User: The target is a GAF domain-containing protein from Geobacteraceae.

Target sequence: MKLEEICAKLDALLATRPGAAEKVESAVDALCRIFTVERNEVAIFALDRERDAFSFIWPDDLRKSGSIPFTADRSLLAITARQRRGSLNNNFASTPHLFVFESFGKEKTGPIQRIMSAPMLKGEELAGVVQVCRKGPDADASVRRFTEPELAALCAIANVLARHL

Starting minibinder: SSELLKYLNPENYEEDFRSARFSLFAFSKIPQVRSEEEVELFRQLLAAMEEVIRTGDLEDWERARLEFKYEYLREELAKAERRVQ

In silico complex, binder last:
């Protein structure tokens, strides 16, 4: 299926969902199917200009835990938002970073090995950021790398999400 | 504040310091600190974090993540110390 058809189908699907929670669930489900990742390998962030910060849309259980200030400018979120360009890092476990959604208490699923980070653009306006990752104990072939075509797909999908989320 | 005091519970340090919830709390709260009382409580919290990094039952990647977070939070606390001096 061509990327344009995927985006059109996702756009139509999200338009039919009655509320914000249903739109988020459908978006996460679509991302998991398209990129063959688990739900704990997806994050969606809203831009909060009044607080100069990012807040979680997904995972849902992080929405009330706080926000990531723009002043944390070494974060992948801040970099993606500032550059307004998607990025791909297939060696993320060895990359210093301030914050990602890697841990939830007792869960030990391994570090993020591969990550894509894409701006959610509504025209020229930044609405948020979406991140898709693959976790695993080692950066070997068992944790499949992301490709540049997959990053391009995520960027196109991120702009669909910007219109609905 | 009361949320900071809850994080100063030694029984929960290893779980809490690994969590995204703690990271969100610390990243959002330390830049807002304006009292010596809160500065001192964050000093205690970061000292506890340093001890967990040194002695905790952490995988190597978890330790590396905490070390980088700790260094960033120390920098932010130093700014807070200057604000309240």
């Amino acid at each position: 299926m061509k990327l344009e058809e995927i985006c059109a189908k996702l756009d139509a699907l999200l338009a039919t969902r009655p509320g914000a929670a249903e739109k988020v669930e459908s978006a996460v489900d679509a991302l998991c199917r398209i990129f063959t990742v688990e739900r704990n390998e997806v994050a969606i962030f809203a831009l909060d200009r009044e607080r100069d910060a990012f807040s979680f849309i997904w995972p849902d259980d992080l929405r009330k835990s706080g926000s990531i200030p723009f002043t944390a400018d070494r974060s992948l979120l801040a970099i993606t938002a500032r550059q307004r360009r998607g990025s791909l890092n297939n060696n993320f476990a060895s990359t210093p970073h301030l914050f990602v959604f890697e841990s939830f208490g007792k869960e030990k699923t391994g570090p993020i090995q591969r990550i894509m980070s894409a701006p959610m653009l509504k025209g020229e306006e930044l609405a948020g950021v979406v991140q898709v990752c693959r976790k695993g104990p080692d950066a070997d072939a068992s944790v499949r790398r992301f490709t540049e075509p997959e990053l391009a797909a995520l960027c196109a999908i991120a702009n669909v999400l910007a219109r609905h989320l | 504040s009361s949320e900071l005091l809850k994080y100063l519970n030694p029984e929960n340090y290893e779980e809490d310091f690994r969590s995204a919830r703690f990271s969100l709390f610390a990243f959002s709260k330390i830049p807002q600190v304006r009292s010596e009382e809160e500065v001192e409580l964050f000093r205690q919290l970061l000292a506890a974090m340093e001890e967990v990094i040194r002695t905790g039952d952490l995988e190597d990647w978890e330790r590396a993540r905490l070390e980088f977070k700790y260094e960033y939070l120390r920098e932010e606390l130093a700014k807070a110390e200057r604000r309240v001096q």

Model: Every structure and outcome here comes from computational prediction, not from an assay.

User: Binder Arg21, in helix 3, forms a salt bridge with target Asp61 and hydrogen bonds to that residue's backbone and to target Ser65. Is Arg21→Leu predicted to bind more strongly, more weakly or the same?

Model: More weakly in the prediction, so the start remains the incumbent, the best design so far. Leucine finds no steady partner, the pose shifts, and binder Ala20 and Leu24 lose target Leu62. That wider disturbance may matter as much as the missing polar bonds.

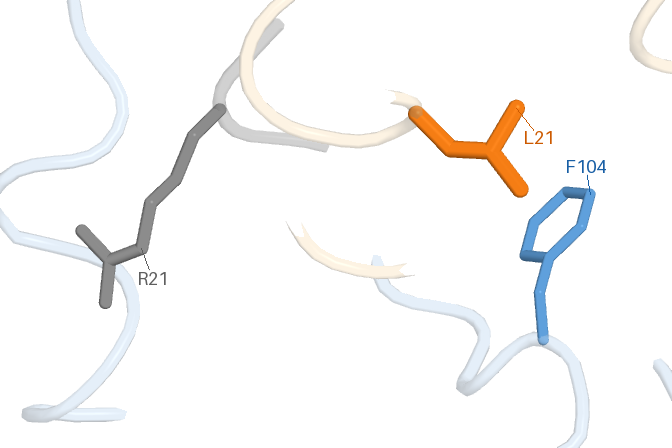
Arg21→Leu near target Phe104, with the old binder laid onto the new pose, the old side chain gray, the new one orange and target residues blue. Only one of the repeated predictions is pictured each time, with dashes for its possible hydrogen bonds; the text counts only contacts that most of the models share.

User: Binder Lys69, in helix 5, only grazes target Leu98. Does Lys69→Leu make the binder stick better?

Model: Yes, predicted binding improves, and this mutant becomes the incumbent. Leu69 rests against target Phe99, which also gains a contact from binder Arg65 and a hydrogen bond to its backbone from binder Ser23. A nonpolar neighbor probably helps seat that aromatic ring.

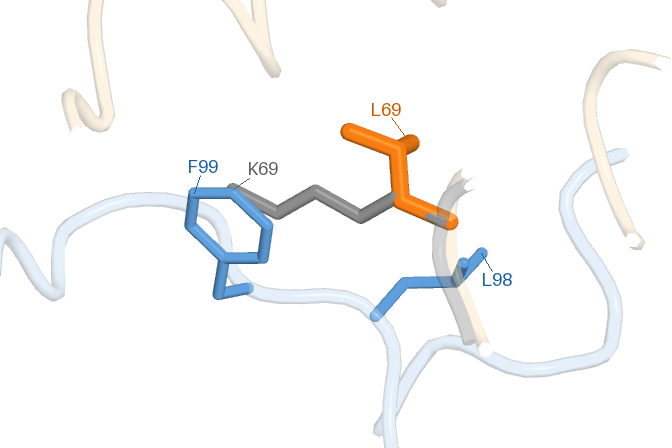
Lys69→Leu with target Leu98 and Phe99.

User: Binder Phe27, in helix 3, lies against target Pro69, Leu98 and Val100. Will the target be bound less tightly after Phe27→Thr?

Model: No, about equally tightly as modelled, so the incumbent stays. Threonine only brushes target Pro69 and Leu98, which suggests that a large ring is dispensable here.

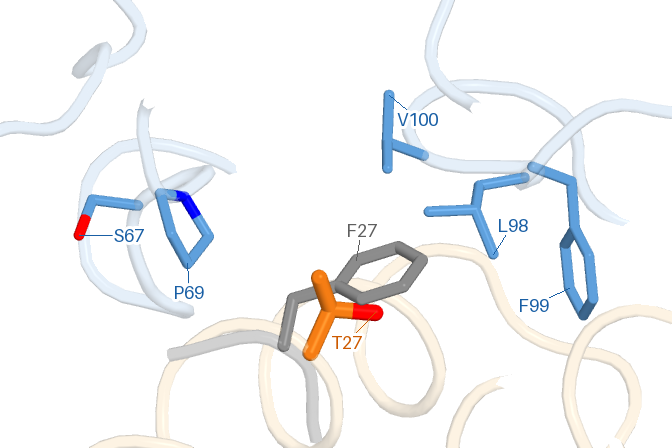
Phe27→Thr with target Pro69, Leu98 and Val100.

User: Binder Glu71, in helix 5, has no steady target contact. Where does Glu71→Leu fall: stronger, weaker or no change?

Model: No real change is predicted, and the swap is not kept. Leucine makes no lasting contact either, so its hydrophobic surface presumably goes unused.

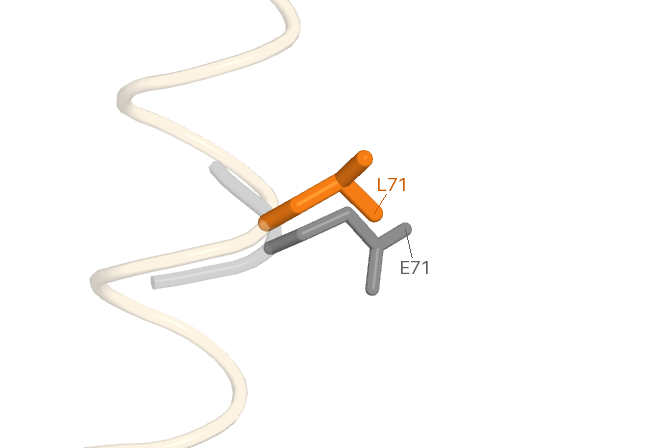
Glu71→Leu, with no target residue close enough to draw.

User: Binder Tyr72, also in helix 5, leans on target Leu98. Does Tyr72→Gln improve binding?

Model: No, predicted binding is far worse, and tyrosine stays. Glutamine touches target Arg74 and Leu98, while binder Leu24 loses target Ser67. A flexible polar chain likely covers the target's leucine less well than a broad ring, even though it still reaches it.

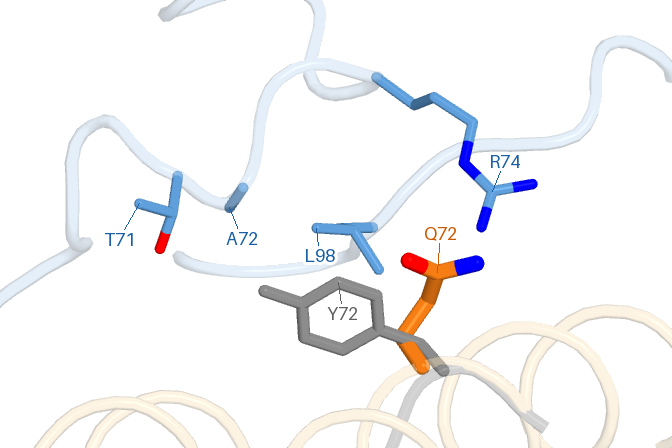
Tyr72→Gln with target Thr71, Ala72, Arg74 and Leu98.

User: In helix 3, binder Ala20 touches target Leu62 and Phe101 and hydrogen bonds through its backbone to target Ser103. Binder Ser28 meets target Gly66 and bonds to the Ser67 backbone, while binder Phe27 and Tyr72 share target Leu98. Will Ala20→Ser/Phe27→Trp/Ser28→Gly/Tyr72→Phe loosen the hold?

Model: Yes, the computed hold is far looser, so the incumbent stands. Ser20 adds hydrogen bonds to the target backbone, Trp27 spreads to target Ile68, Ala72 and Ser75, and Phe72 keeps target Leu98. But Gly28 gives up its hydrogen bond, and binder Arg18 and Trp61 lose target Phe104. The losses may outweigh the gains, though no single swap can be blamed.

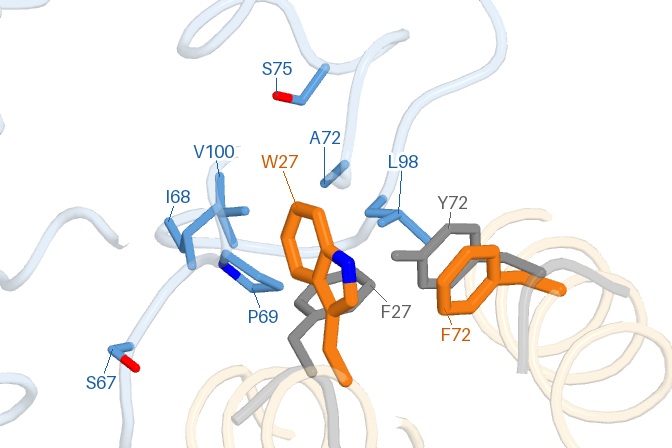
Phe27→Trp and Tyr72→Phe with target Ile68, Pro69, Ala72, Ser75 and Leu98.

User: Binder Glu62, in helix 5, lies against target Phe104 and hydrogen bonds to the backbone of target Gly105. Sort Glu62→Ser: stronger, weaker or no change?

Model: Weaker, by prediction, so glutamate stays. Serine holds neither contact. It may be too short to reach this target loop, though contacts also rearrange along binder helix 3.

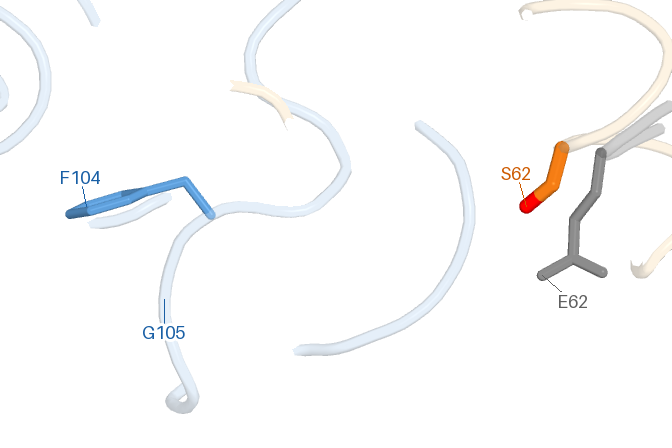
Glu62→Ser with target Phe104 and Gly105.

User: Binder Leu24, in helix 3, nestles among target Phe56, Leu62 and Ser65 through Ile68. Binder Phe27 touches target Pro69, Leu98 and Val100, while binder Glu62 and Leu69 meet target Phe104 and Phe99, respectively. Does Leu24→Val/Phe27→Ile/Glu62→Phe/Leu69→Arg stick better?

Model: Yes, modelled binding improves, and all four swaps enter the incumbent. Val24 keeps target Phe56, Ser65, Gly66 and Ile68, and Ile27 meets target Ile68, Pro69 and Leu98. Phe62 has no steady partner, and Arg69 only skims target Leu98. The smaller branched residues may fit helix 3 to the target better, but no swap is isolated, and the contacts do not clearly explain the gain.

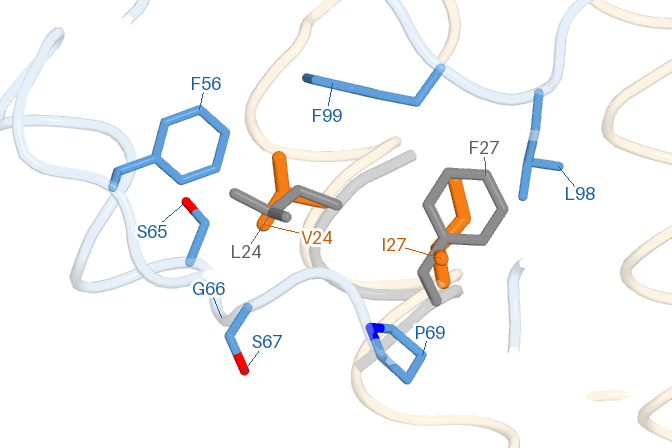
Leu24→Val and Phe27→Ile with target Phe56, Ser65, Gly66, Pro69 and Leu98.

User: Binder Ala20 touches target Leu62, and binder Arg65 bonds with target Ala93, His97 and Glu102. Binder Phe68 and Tyr72 together cover target Ala72, Arg74 and Pro96 through Leu98. Is binding less tight after Ala20→Leu/Arg65→Gln/Phe68→Val/Tyr72→Ile?

Model: Yes, it is predicted to be far less tight, and the mutant is dropped. The binder cannot be placed reliably, so its new contacts are unknown. Removing a salt bridge and two rings from helix 5 could be responsible, as could crowding at position 20.

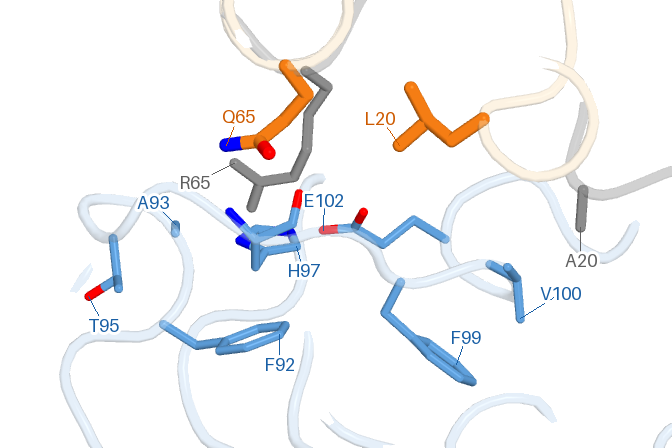
Arg65→Gln and Ala20→Leu with target Ala93, His97, Phe99 and Glu102.

User: Binder Ala20, Ile27 and Phe68 sit as just described, and binder Ser28 touches target Gly66 and bonds to the Ser67 backbone. Which bin takes Ala20→Gly/Ile27→Leu/Ser28→His/Phe68→Glu: stronger, weaker or no change?

Model: Far weaker in the prediction, so nothing carries forward. His28 keeps the backbone hydrogen bond, but Gly20, Leu27 and Glu68 make only glancing contacts. Replacing a ring with a charge beside target Pro96 and Leu98 is plausibly costly, though its share cannot be separated.

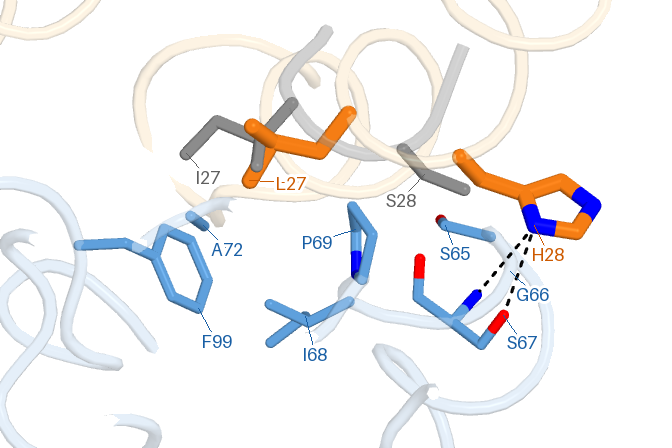
Ser28→His and Ile27→Leu with target Gly66, Ser67, Pro69 and Phe99.

User: Binder Phe62 currently lacks a steady partner. Does going back with Phe62→Glu help it stick?

Model: No, expected binding stays roughly where it is, and phenylalanine remains. Binder Glu62, Arg18, Trp61 and Arg65 all regain target Phe104. However, binder Arg65 loses its hydrogen bond to target His97, and binder Phe68 loses target Arg74, so the changes may cancel.

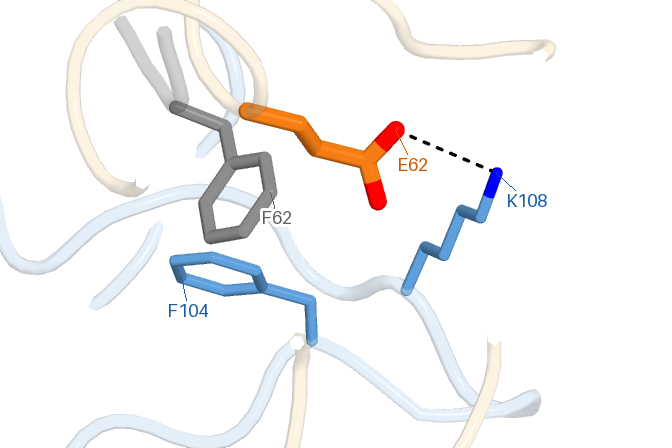
Phe62→Glu with target Phe104 and Lys108.

User: Binder Glu59 sits in a loop, without lasting target contact. Will Glu59→Gln weaken the grip?

Model: No, the modelled grip is about equal, and the incumbent stays. Binder Gln59 and Trp61 both pick up target Phe104, so extra contact with that ring apparently is not enough by itself.

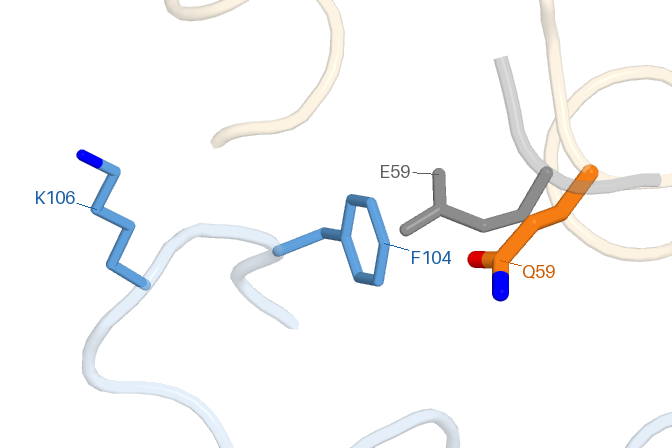
Glu59→Gln with target Phe104 and Lys106.

User: Binder Arg21 now makes just its salt bridge with target Asp61. Is Arg21→Pro stronger, weaker or unchanged?

Model: Essentially unchanged in predicted binding, so arginine stays. Proline trades the bridge for contact with target Leu62, and binder Arg65 loses target His97. The bridge thus seems dispensable in this incumbent. Unlike leucine earlier, proline finds a partner, and its place near the helix's beginning may make its rigid ring tolerable.

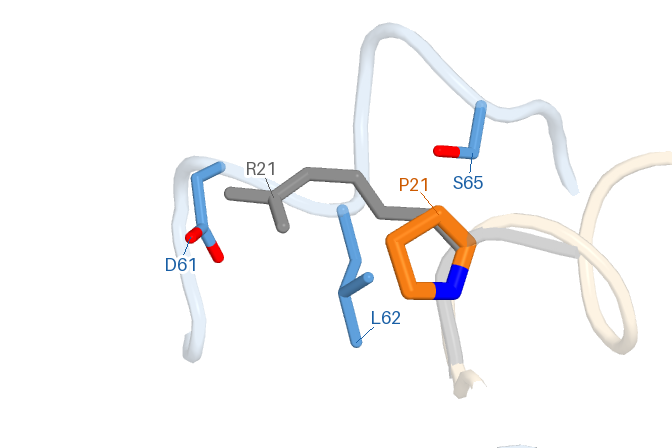
Arg21→Pro with target Asp61, Leu62 and Ser65.

User: Binder Arg69 only skims target Leu98. Does Arg69→Leu make the binder stick better?

Model: Yes, computed binding improves, making this the incumbent. Leu69 settles against target Phe99, binder Arg18 and Trp61 recover target Phe104, and binder Arg21 reaches target Leu62. Leucine now outranks both lysine and arginine as a single swap, which points to a hydrophobic preference. The earlier group containing Leu69→Arg probably advances despite that swap.

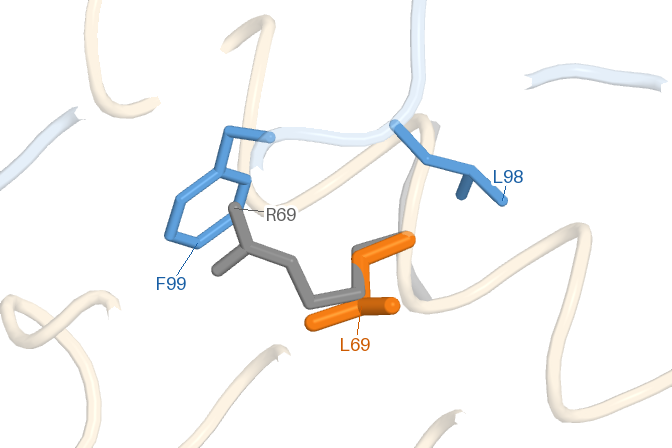
Arg69→Leu with target Leu98 and Phe99.

User: Binder Ser23, in helix 3, hydrogen bonds to the backbone of target Phe99. Binder Ile27 meets target Ile68, Pro69 and Leu98, binder Phe62 now touches target Phe99 and Phe104, and binder Ala78, in helix 5, has no steady partner. Is the target held less tightly after Ser23→Phe/Ile27→Phe/Phe62→Gln/Ala78→Glu?

Model: Yes, less tightly as modelled, so the incumbent holds. Phe23 touches target Phe99 and Phe104 but lacks serine's hydrogen bond. Phe27 trades target Pro69 for Val100, Gln62 keeps only target Phe104, and Glu78 stays unengaged. Binder Leu69 also loses target Phe99, and binder Phe68 and Tyr72 lose target Arg74. Added bulk on helix 3 may unsettle helix 5, though the swaps are not separated.

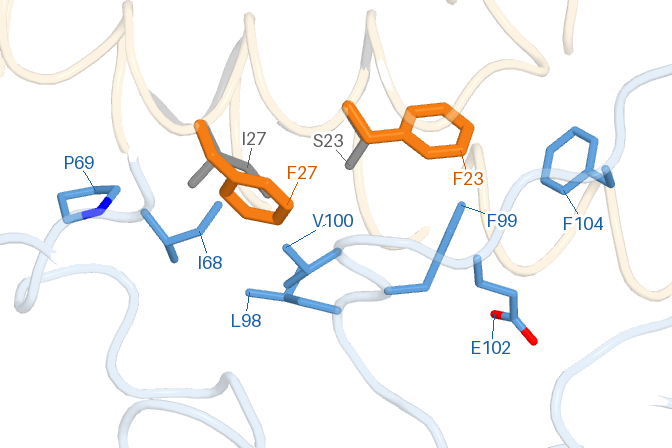
Ile27→Phe and Ser23→Phe with target Ile68, Leu98, Phe99, Val100 and Phe104.

User: With binder Phe62 against target Phe99 and Phe104, how does Phe62→Trp sort: stronger, weaker or no change?

Model: No appreciable change is predicted, and phenylalanine stays. Tryptophan holds neither ring steadily, so those contacts look optional. Glutamate, phenylalanine and tryptophan fare similarly here while serine falls behind, a pattern that direct contacts do not explain.

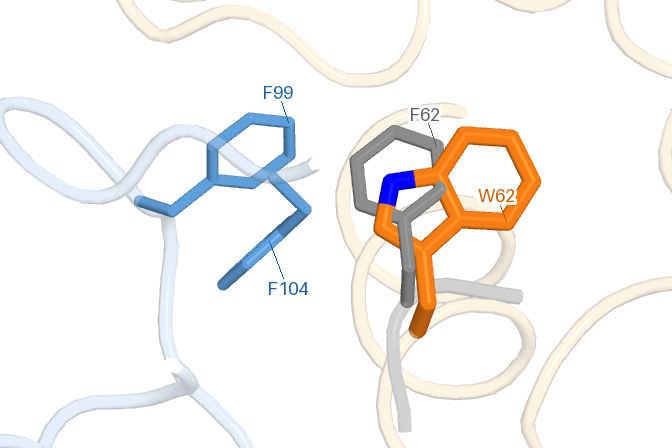
Phe62→Trp with target Phe99 and Phe104.

User: Binder Leu66, in helix 5, makes no consistent target contact. Does Leu66→Ser improve binding?

Model: No, predicted binding stays about level, and leucine is retained. Serine just brushes target Phe99, while target Phe104 exchanges binder Arg18 for Ala20, among other shifts. The position seems peripheral.

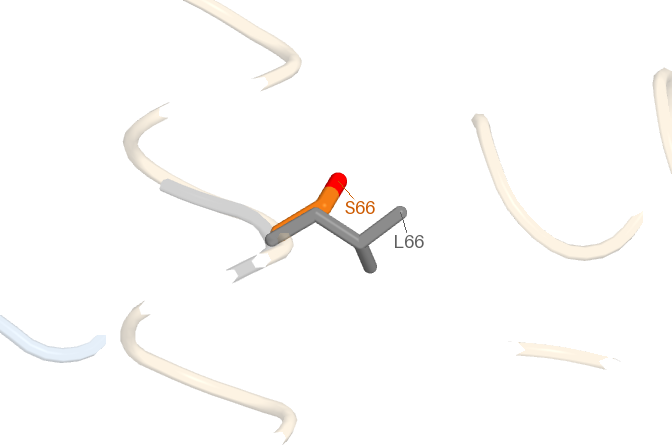
Leu66→Ser, with no target residue near enough to draw.

User: Binder Trp61, in helix 5, rests on target Phe104, Gly110 and Pro111. Binder Ile27 and Phe62 have the same hydrophobic neighbors as before, and binder Glu59 has no steady partner. Will Ile27→Trp/Glu59→Leu/Trp61→Phe/Phe62→Gln bind less tightly?

Model: Yes, far less tightly by prediction, and the mutant is set aside. Trp27 extends to target Ala72, Ser75 and Val100, while binder Tyr72 loses target Arg74. Leu59 finds no partner, Phe61 loses target Gly110, and Gln62 bonds to the backbone of target Phe104. Both mutants containing Trp27 fare very poorly, hinting at crowding, but each carries other swaps.

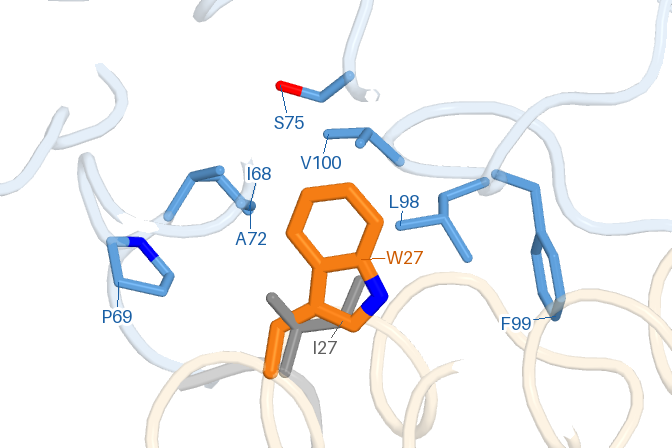
Ile27→Trp with target Ile68, Pro69, Ala72, Ser75, Leu98 and Val100.

User: Which design ranks best overall?

Model: The incumbent carrying Leu24→Val/Phe27→Ile/Glu62→Phe/Lys69→Leu. It is predicted to bind far better than the start, with a confidently modelled interface.

Final sequence: SSELLKYLNPENYEEDFRSARFSVFAISKIPQVRSEEEVELFRQLLAAMEEVIRTGDLEDWFRARLEFLYEYLREELAKAERRVQ

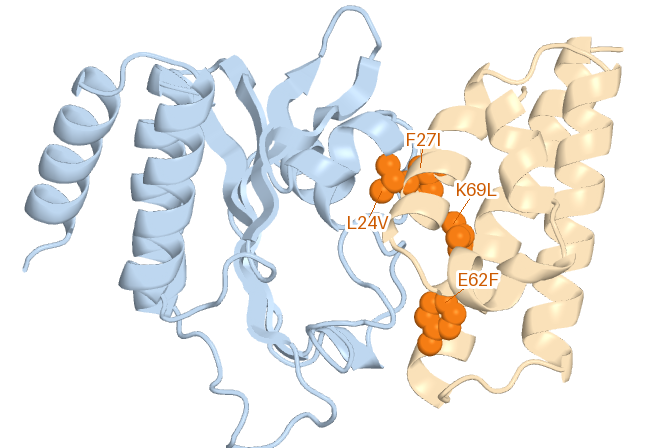
The whole final complex, with the target pale blue, the binder pale orange and side chains that differ from the start as orange spheres.

User: What does this target want from a binder?

Model: The predictions favor hydrophobic cover for target Leu98 and Phe99, bordered by polar bonds. On binder helix 5, the clearest preferences are leucine at 69, against target Phe99, and tyrosine at 72, against target Leu98. The favored interface also uses the rings of binder Trp61 and Phe68, plus salt bridges from binder Arg65 to target Glu102 and binder Glu75 to target Arg74, though none is tested alone.

On binder helix 3, the favored design has compact side chains: Ala20, branched Val24 and Ile27, and Ser23 and Ser28 hydrogen bonding to the target backbone. That support comes mostly from grouped swaps. Binder position 21 accepts arginine or proline, and 62 accepts glutamate or a large aromatic residue.

The predictions argue against a positive charge at binder position 69, glutamine at 72, serine at 62, leucine at 21 and, less certainly, tryptophan at 27 or losing the ring at 68. The single swaps at 59, 66 and 71 offer no predicted gain, even where they add a contact.